Designing an antibody against a HigA family antidote protein

The target was a HigA family addiction module antidote protein from an Alphaproteobacteria bacterium.

Target sequence: MAAMTARHETIKPAHPGEHLREDYIPALKRAGVTLSGLARNLRTSRNNLNLILDARRGVSPEMAVKLAAVFPHTTPEFWANMQSNHDLWLARKTVDTSGITAVAVGQQAV

Starting antibody Fv, with heavy (HC) and light (LC) chains each numbered sequentially: VH: EVQLVESGGGLVQPGGSLRLSCAASGYTIDSYVLHWVRQAPGKGLEWVARVEDGPDDISYNQKFKGRFTLSVDNSKNTAYLQMNSLRAEDTAVYYCARQALDWWGQGTLVTVSS VL: DIQMTQSPSSLSASVGDRVTITCRSSQSLLYSDGKNYLHWYQQKPGKAPKLLIYTASNLQSGVPSRFSGSGSGTDFTLTISSLQPEDFATYFCSQYLELPWTFGQGTKVEIK

The two are predicted to dock like this:
Amino acid sequence: MAAMTARHETIKPAHPGEHLREDYIPALKRAGVTLSGLARNLRTSRNNLNLILDARRGVSPEMAVKLAAVFPHTTPEFWANMQSNHDLWLARKTVDTSGITAVAVGQQAV
Amino acid sequence: EVQLVESGGGLVQPGGSLRLSCAASGYTIDSYVLHWVRQAPGKGLEWVARVEDGPDDISYNQKFKGRFTLSVDNSKNTAYLQMNSLRAEDTAVYYCARQALDWWGQGTLVTVSS
Amino acid sequence: DIQMTQSPSSLSASVGDRVTITCRSSQSLLYSDGKNYLHWYQQKPGKAPKLLIYTASNLQSGVPSRFSGSGSGTDFTLTISSLQPEDFATYFCSQYLELPWTFGQGTKVEIK
Repeated sequence: MAAMTARHETIKPAHPGEHLREDYIPALKRAGVTLSGLARNLRTSRNNLNLILDARRGVSPEMAVKLAAVFPHTTPEFWANMQSNHDLWLARKTVDTSGITAVAVGQQAV
Repeated sequence: EVQLVESGGGLVQPGGSLRLSCAASGYTIDSYVLHWVRQAPGKGLEWVARVEDGPDDISYNQKFKGRFTLSVDNSKNTAYLQMNSLRAEDTAVYYCARQALDWWGQGTLVTVSS
Repeated sequence: DIQMTQSPSSLSASVGDRVTITCRSSQSLLYSDGKNYLHWYQQKPGKAPKLLIYTASNLQSGVPSRFSGSGSGTDFTLTISSLQPEDFATYFCSQYLELPWTFGQGTKVEIK
């Protein structure tokens, strides 16, 4: 069993695009800002924004900075860390580490 | 500077039609929800319709269903309200406004009279 | 539809007076995000409404600090702490929680 990755495997981290779609877009729409307006403010295409909202494209560090500027109660690290947590969770599920051998760095090799 | 300027109001006979325009400047018109709101002389305000992100994202007050049509021409940065089958009770100042009615134009008067 | 009822319909006041206008909605305007979806507007004759207070209690940019909004749920208040000559106008509340967006009937503030 995956030993100390249980937190990441039992707590499915949200994709930042899903978080944006579910927790921020409704409030933005109630404030009267359209998705086209958000994409324009983020200096990105509507298509790229849609791919992010559909969790088909990740939030880059550049986009994380822009999202924090639009949503000032968030930080670039908030968005970037969420993306990293999601990516690592997915990688742990999909990457085959059989055959990879641990190396004792900072110790004499056995 | 953000501005919304309505035009196209005037005198029209009952049963007639009129198209109002709302020209936006200082921002790109489809960046924010755009509304039409009206105020009959000496009366309160009444929400008419709004558009969010395109022609399939338009909502109407049921009171005006089938008679009024909102559209947007992004190339002209302008919204339109097509009003058909006009009645005396449609006499009002018609405003365009954006977002959650944060910014308003100055209005255009529509008078429906014989 | 959500009905909005204002009180009083009109009032007479002098410069310097504290003025309080109330607005009641037929159902709660408090949404699950913790915000009350209510605006206050000022309208002078022949002019468009001007937003004063958004989301029940937040002062719009460029609006003097003598204006304040309070309340939650179904009961809301607009307060003018010291009435100025330019404040004689009609005031409206509105809800923007659900369509159709609806407005109070207005409160006319007149010179005593």

All structures and effects on binding were predicted by a model, not measured.

The first design was HC D30N + HC D53E. Both aspartates formed salt bridges, HC D30 with target R40 and HC D53 with target R46, and the latter also hydrogen-bonded to target L35 and S36. Computed binding went down. The antibody could no longer be placed reliably, perhaps because it had lost the charge facing R40, though either swap could have been responsible.

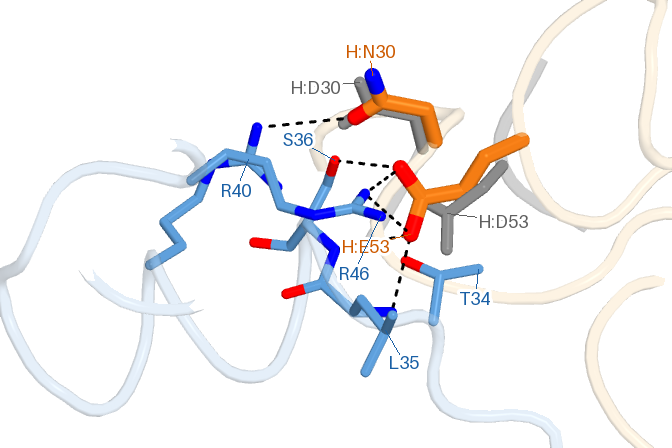
HC D30N + HC D53E near target R40 and R46, with old side chains gray, new ones orange and target residues blue. These views use one predicted model apiece and draw its polar contacts as dashes; the text counts only contacts that most of the models share.

HC S31N replaced a serine that hydrogen-bonded to target R40 and, through its backbone, to target T34. The design ranked worse than the start. Its pose was uncertain, but a longer amide may suit this spot less well than a compact hydroxyl.

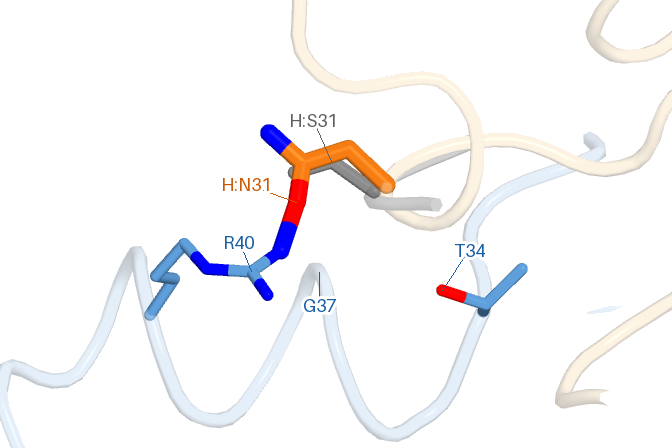
HC S31N beside target T34, G37 and R40.

HC Q99F changed a CDR-H3 glutamine that lay against target G32 and hydrogen-bonded to the backbone of target A31. This came out far behind the start in the prediction. No dependable pose emerged, plausibly because a rigid ring was too bulky so near the target's backbone.

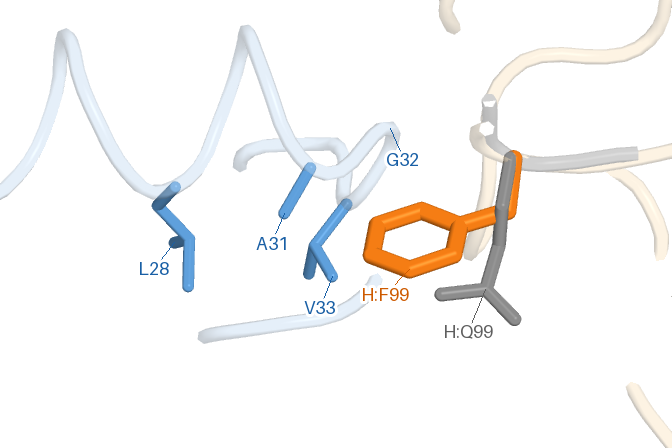
HC Q99F overlaid on the earlier pose, by target A31, G32 and V33.

HC D53E + HC A100M lengthened both the acid facing target R46 and an alanine that only grazed target R30 and A31. Computed binding went up, and this became the running best. The glutamate kept the salt bridge, while the methionine settled against R30 and A31. Its flexible, nonpolar chain may have filled spare room, although neither swap was tested alone.

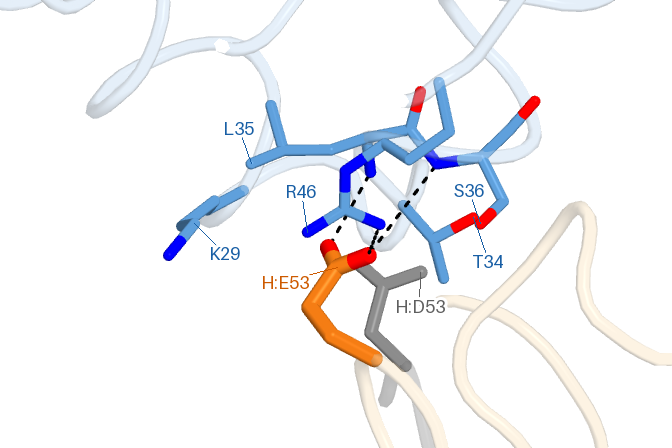
HC D53E with target T34, L35, S36 and R46.

On that background, HC D30L + HC E53R replaced the acids paired with target R40 and R46. The combination was predicted to be very harmful. The model found no convincing arrangement, and charge offered a likely reason: leucine cannot form a salt bridge, and arginine would repel R46.

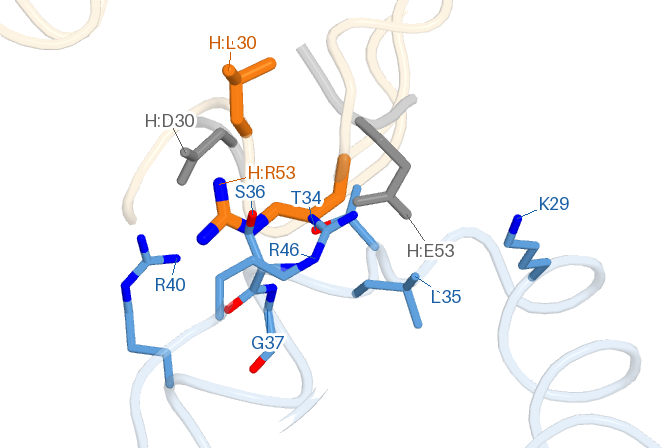
HC D30L + HC E53R overlaid on the earlier pose, near target R40 and R46.

HC E52Y + LC Y31F altered a CDR-H2 glutamate that scarcely reached target K29 and T34, and a CDR-L1 tyrosine resting on target R30. The design ranked better, so both swaps joined the running best. HC Y52 lay against K29 and T34 and hydrogen-bonded to the target backbone at V33 and L35, while LC F31 stayed on R30. The new contacts pointed to the tyrosine, but its share of the gain was not isolated.

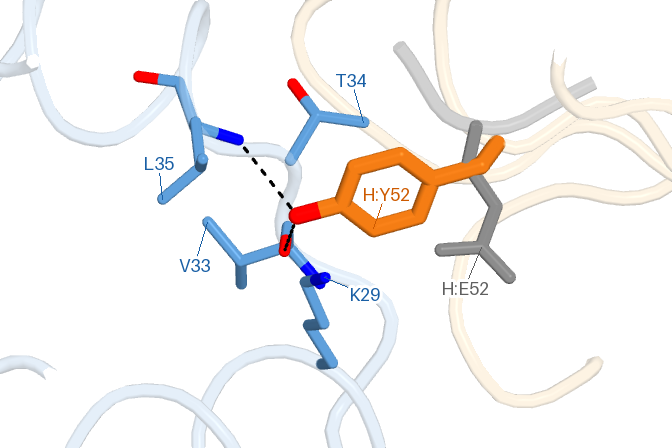
HC E52Y among target K29, V33, T34 and L35.

HC S31Y + HC Y52H enlarged the serine bonded to target T34 and R40 and shrank the ring on target K29 and T34. Computed binding went down sharply. With no trustworthy pose, crowding at HC 31 and lost reach at HC 52 were both possible causes.

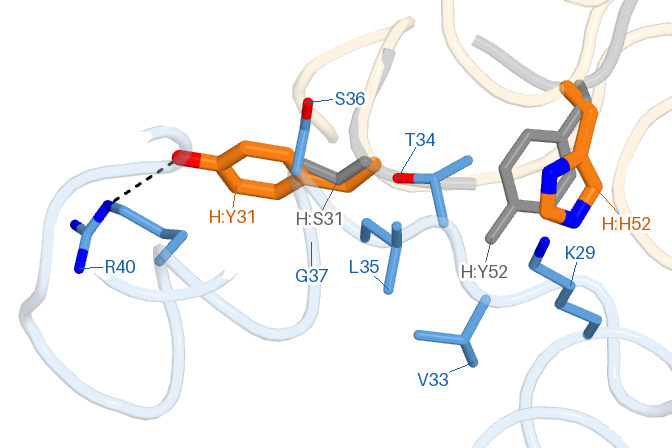
HC S31Y + HC Y52H around target K29, T34 and R40.

LC Y37L + LC Y96F changed two tyrosines at target R30, the first leaning on it and the second making a backbone hydrogen bond. The pair was predicted to be harmless but brought no gain, and was not kept. Neither new residue held a consistent contact, suggesting that this edge of the interface contributed little.

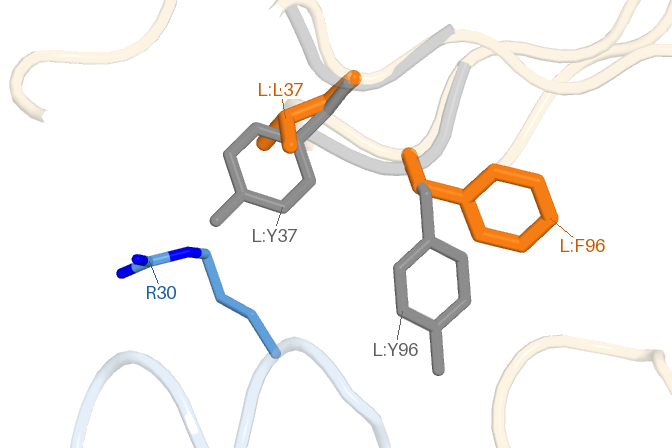
LC Y37L + LC Y96F beside target R30.

HC S31T added a methyl group to the serine that bonded to target T34 and R40. It ranked about level with the running best, which stayed unchanged. Threonine preserved the hydrogen bonds and also touched target G37, so a small side chain with a hydroxyl seemed to be enough.

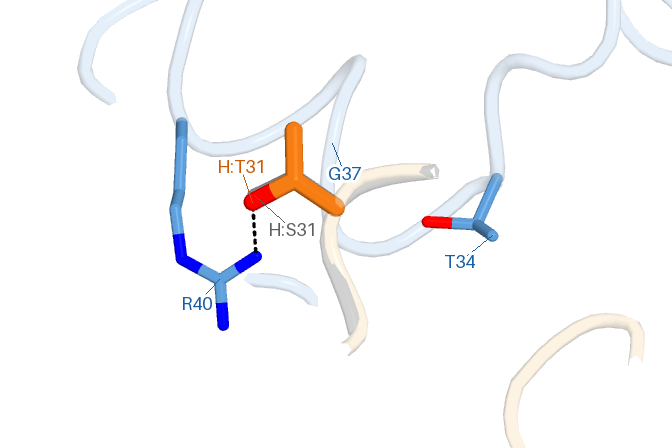
HC S31T next to target T34, G37 and R40.

LC Y96G removed the side chain from a CDR-L3 residue whose backbone bonded to target R30. Computed binding hardly moved, and the tyrosine stayed. Glycine made the same bond, which probably explained why the ring was dispensable.

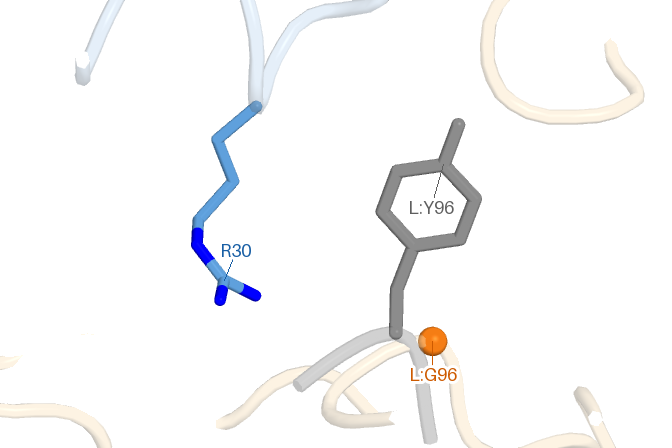
LC Y96G with target R30.

In CDR-H1, HC T28Q + HC Y32T replaced a threonine touching target R40 and a tyrosine covering target V33. The design came out behind in the prediction. The glutamine still met R40, but HC T32 only skimmed the target loop, and HC E53 lost its bond to the backbone of target L35. Uncovering the nonpolar valine was the likelier cost, though the swaps were not separated.

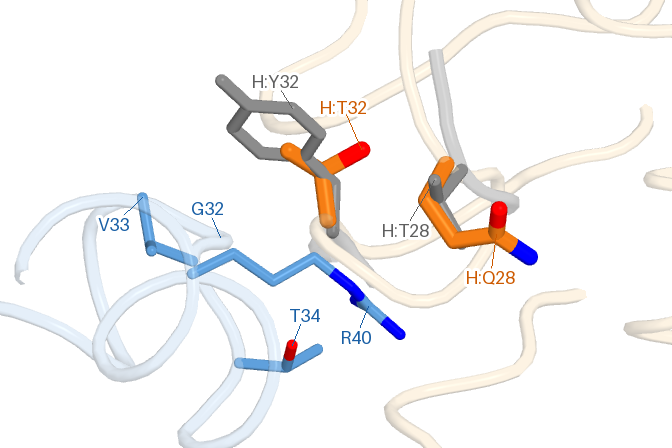
HC T28Q + HC Y32T near target G32, V33, T34 and R40.

HC S31G + LC F31V trimmed the serine bonded to target T34 and R40 and the ring resting on target R30. Together they were expected to hurt badly. Glycine kept the backbone bonds to T34 but lost the bond to R40, and valine hardly reached R30. Those losses, perhaps with a floppier CDR-H1, apparently outweighed a new contact between HC E53 and target S36.

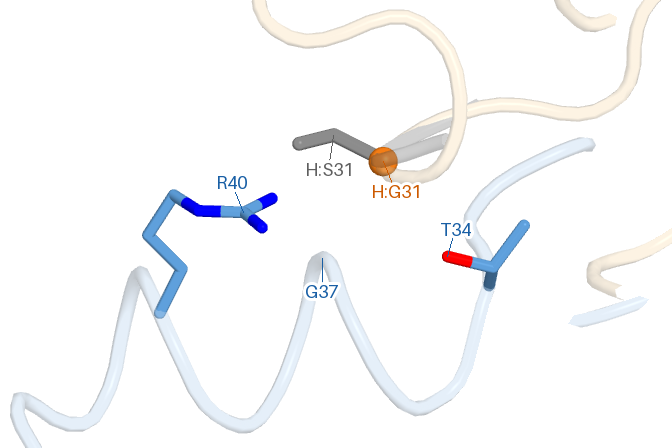
HC S31G by target T34, G37 and R40.

HC Y52N exchanged only the tyrosine that lay on target K29 and T34 and bonded to the nearby backbone. It ranked worse than the running best. Asparagine managed just a faint contact with T34, supporting the idea that this position benefited from tyrosine's length and broad face.

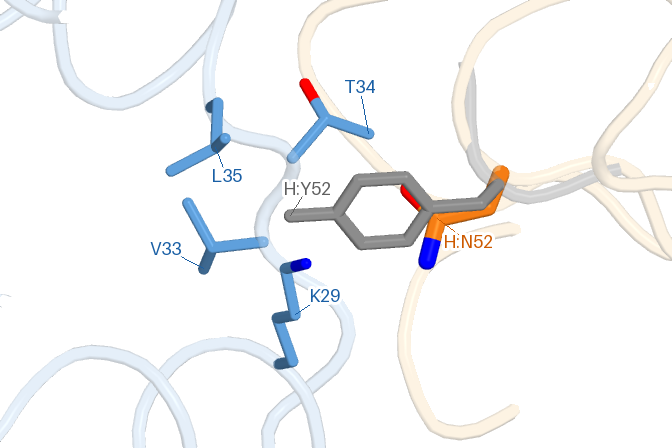
HC Y52N with target K29, V33, T34 and L35.

HC D30N + HC E53F neutralized the partners of target R40 and R46, the second of which also hydrogen-bonded to target L35 and S36. Computed binding went far down. The pose was unreliable, but neither replacement could form a salt bridge, and a phenyl ring was probably a poor match for that polar patch.

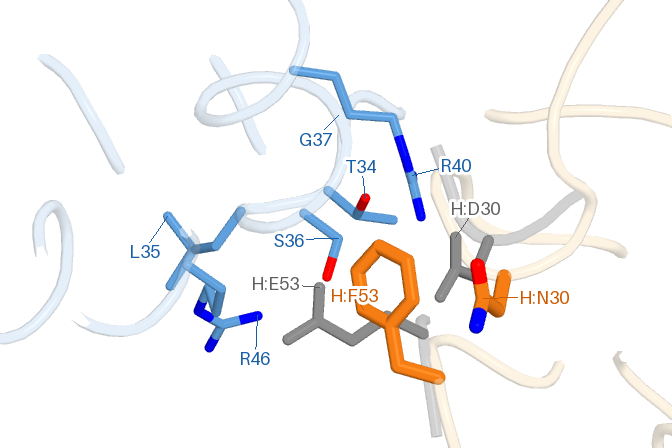
HC D30N + HC E53F overlaid on the earlier pose, near target S36, R40 and R46.

HC Q99G removed the side chain that touched target G32 and bonded to the backbone of target A31. The swap was predicted to be helpful and entered the running best. Glycine itself made little contact, but neighboring HC M100 gained a backbone-to-backbone hydrogen bond with A31. Extra room or flexibility may have let CDR-H3 settle closer, even though HC Y52 and HC E53 lost their bonds to the target backbone at V33 and L35, respectively.

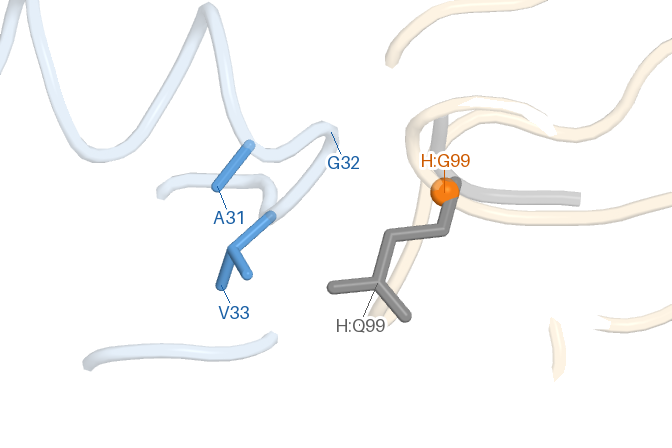
HC Q99G beside target A31, G32 and V33.

HC D30E + HC S31N lengthened two residues that held target R40 by their side chains and target T34 by their backbones. This design ranked worse. The T34 bonds survived, but both residues lost R40, as did HC T28. New contacts from HC N31 to target G37 and LC Y96 to target R30 did not compensate, suggesting that R40 needed a particular geometry as well as a negative charge.

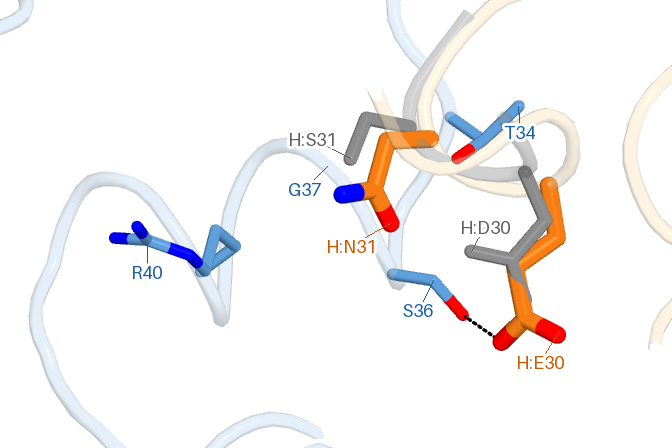
HC D30E + HC S31N around target T34, G37 and R40.

HC Y32G + HC Y52L took away the ring on target V33 and the ring on target K29 and T34. The pair came out far behind in the prediction. The complex was too uncertain to interpret, though losing aromatic cover along the target loop was a plausible cause.

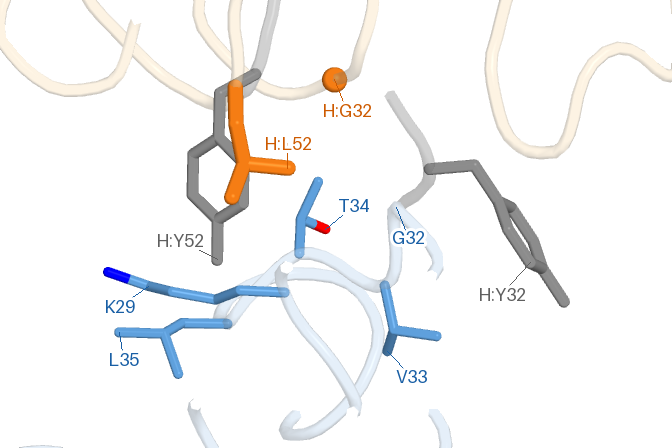
HC Y32G + HC Y52L near target K29, V33 and T34.

The best design overall carried HC E52Y + HC D53E + HC Q99G + HC A100M + LC Y31F. It ranked far better than the start, and its interface was predicted with confidence.

Final sequence: VH: EVQLVESGGGLVQPGGSLRLSCAASGYTIDSYVLHWVRQAPGKGLEWVARVYEGPDDISYNQKFKGRFTLSVDNSKNTAYLQMNSLRAEDTAVYYCARGMLDWWGQGTLVTVSS VL: DIQMTQSPSSLSASVGDRVTITCRSSQSLLFSDGKNYLHWYQQKPGKAPKLLIYTASNLQSGVPSRFSGSGSGTDFTLTISSLQPEDFATYFCSQYLELPWTFGQGTKVEIK

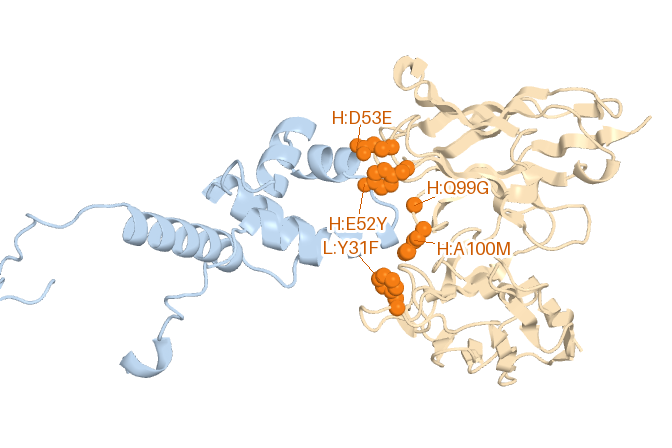
The final complex, with the target pale blue, the antibody pale orange and side chains that differ from the start as orange spheres.

Against this target, the predictions favored a heavy chain that gripped the G32 to T34 loop and paired acids with nearby arginines. The backbones of HC 30, 31 and 33 bonded to that loop, with tyrosines at HC 32 and 52 lying against it. Target R40 was best served by aspartate at HC 30 beside serine or threonine at HC 31, and target R46 by an acid at HC 53. Near target A31, the preferred arrangement was glycine at HC 99 next to methionine at HC 100. The light chain kept a ring at LC 31 against target R30, while LC 37 and 96 tolerated change.

The predictions argued against designs that neutralized or reversed the acids at HC 30 and 53, gave up the small hydroxyl side chain at HC 31, shrank the tyrosines at HC 32 and 52, or put a bulky ring at HC 99. Several of these preferences rested on paired swaps, so the clearest evidence came from HC 31, 52 and 99.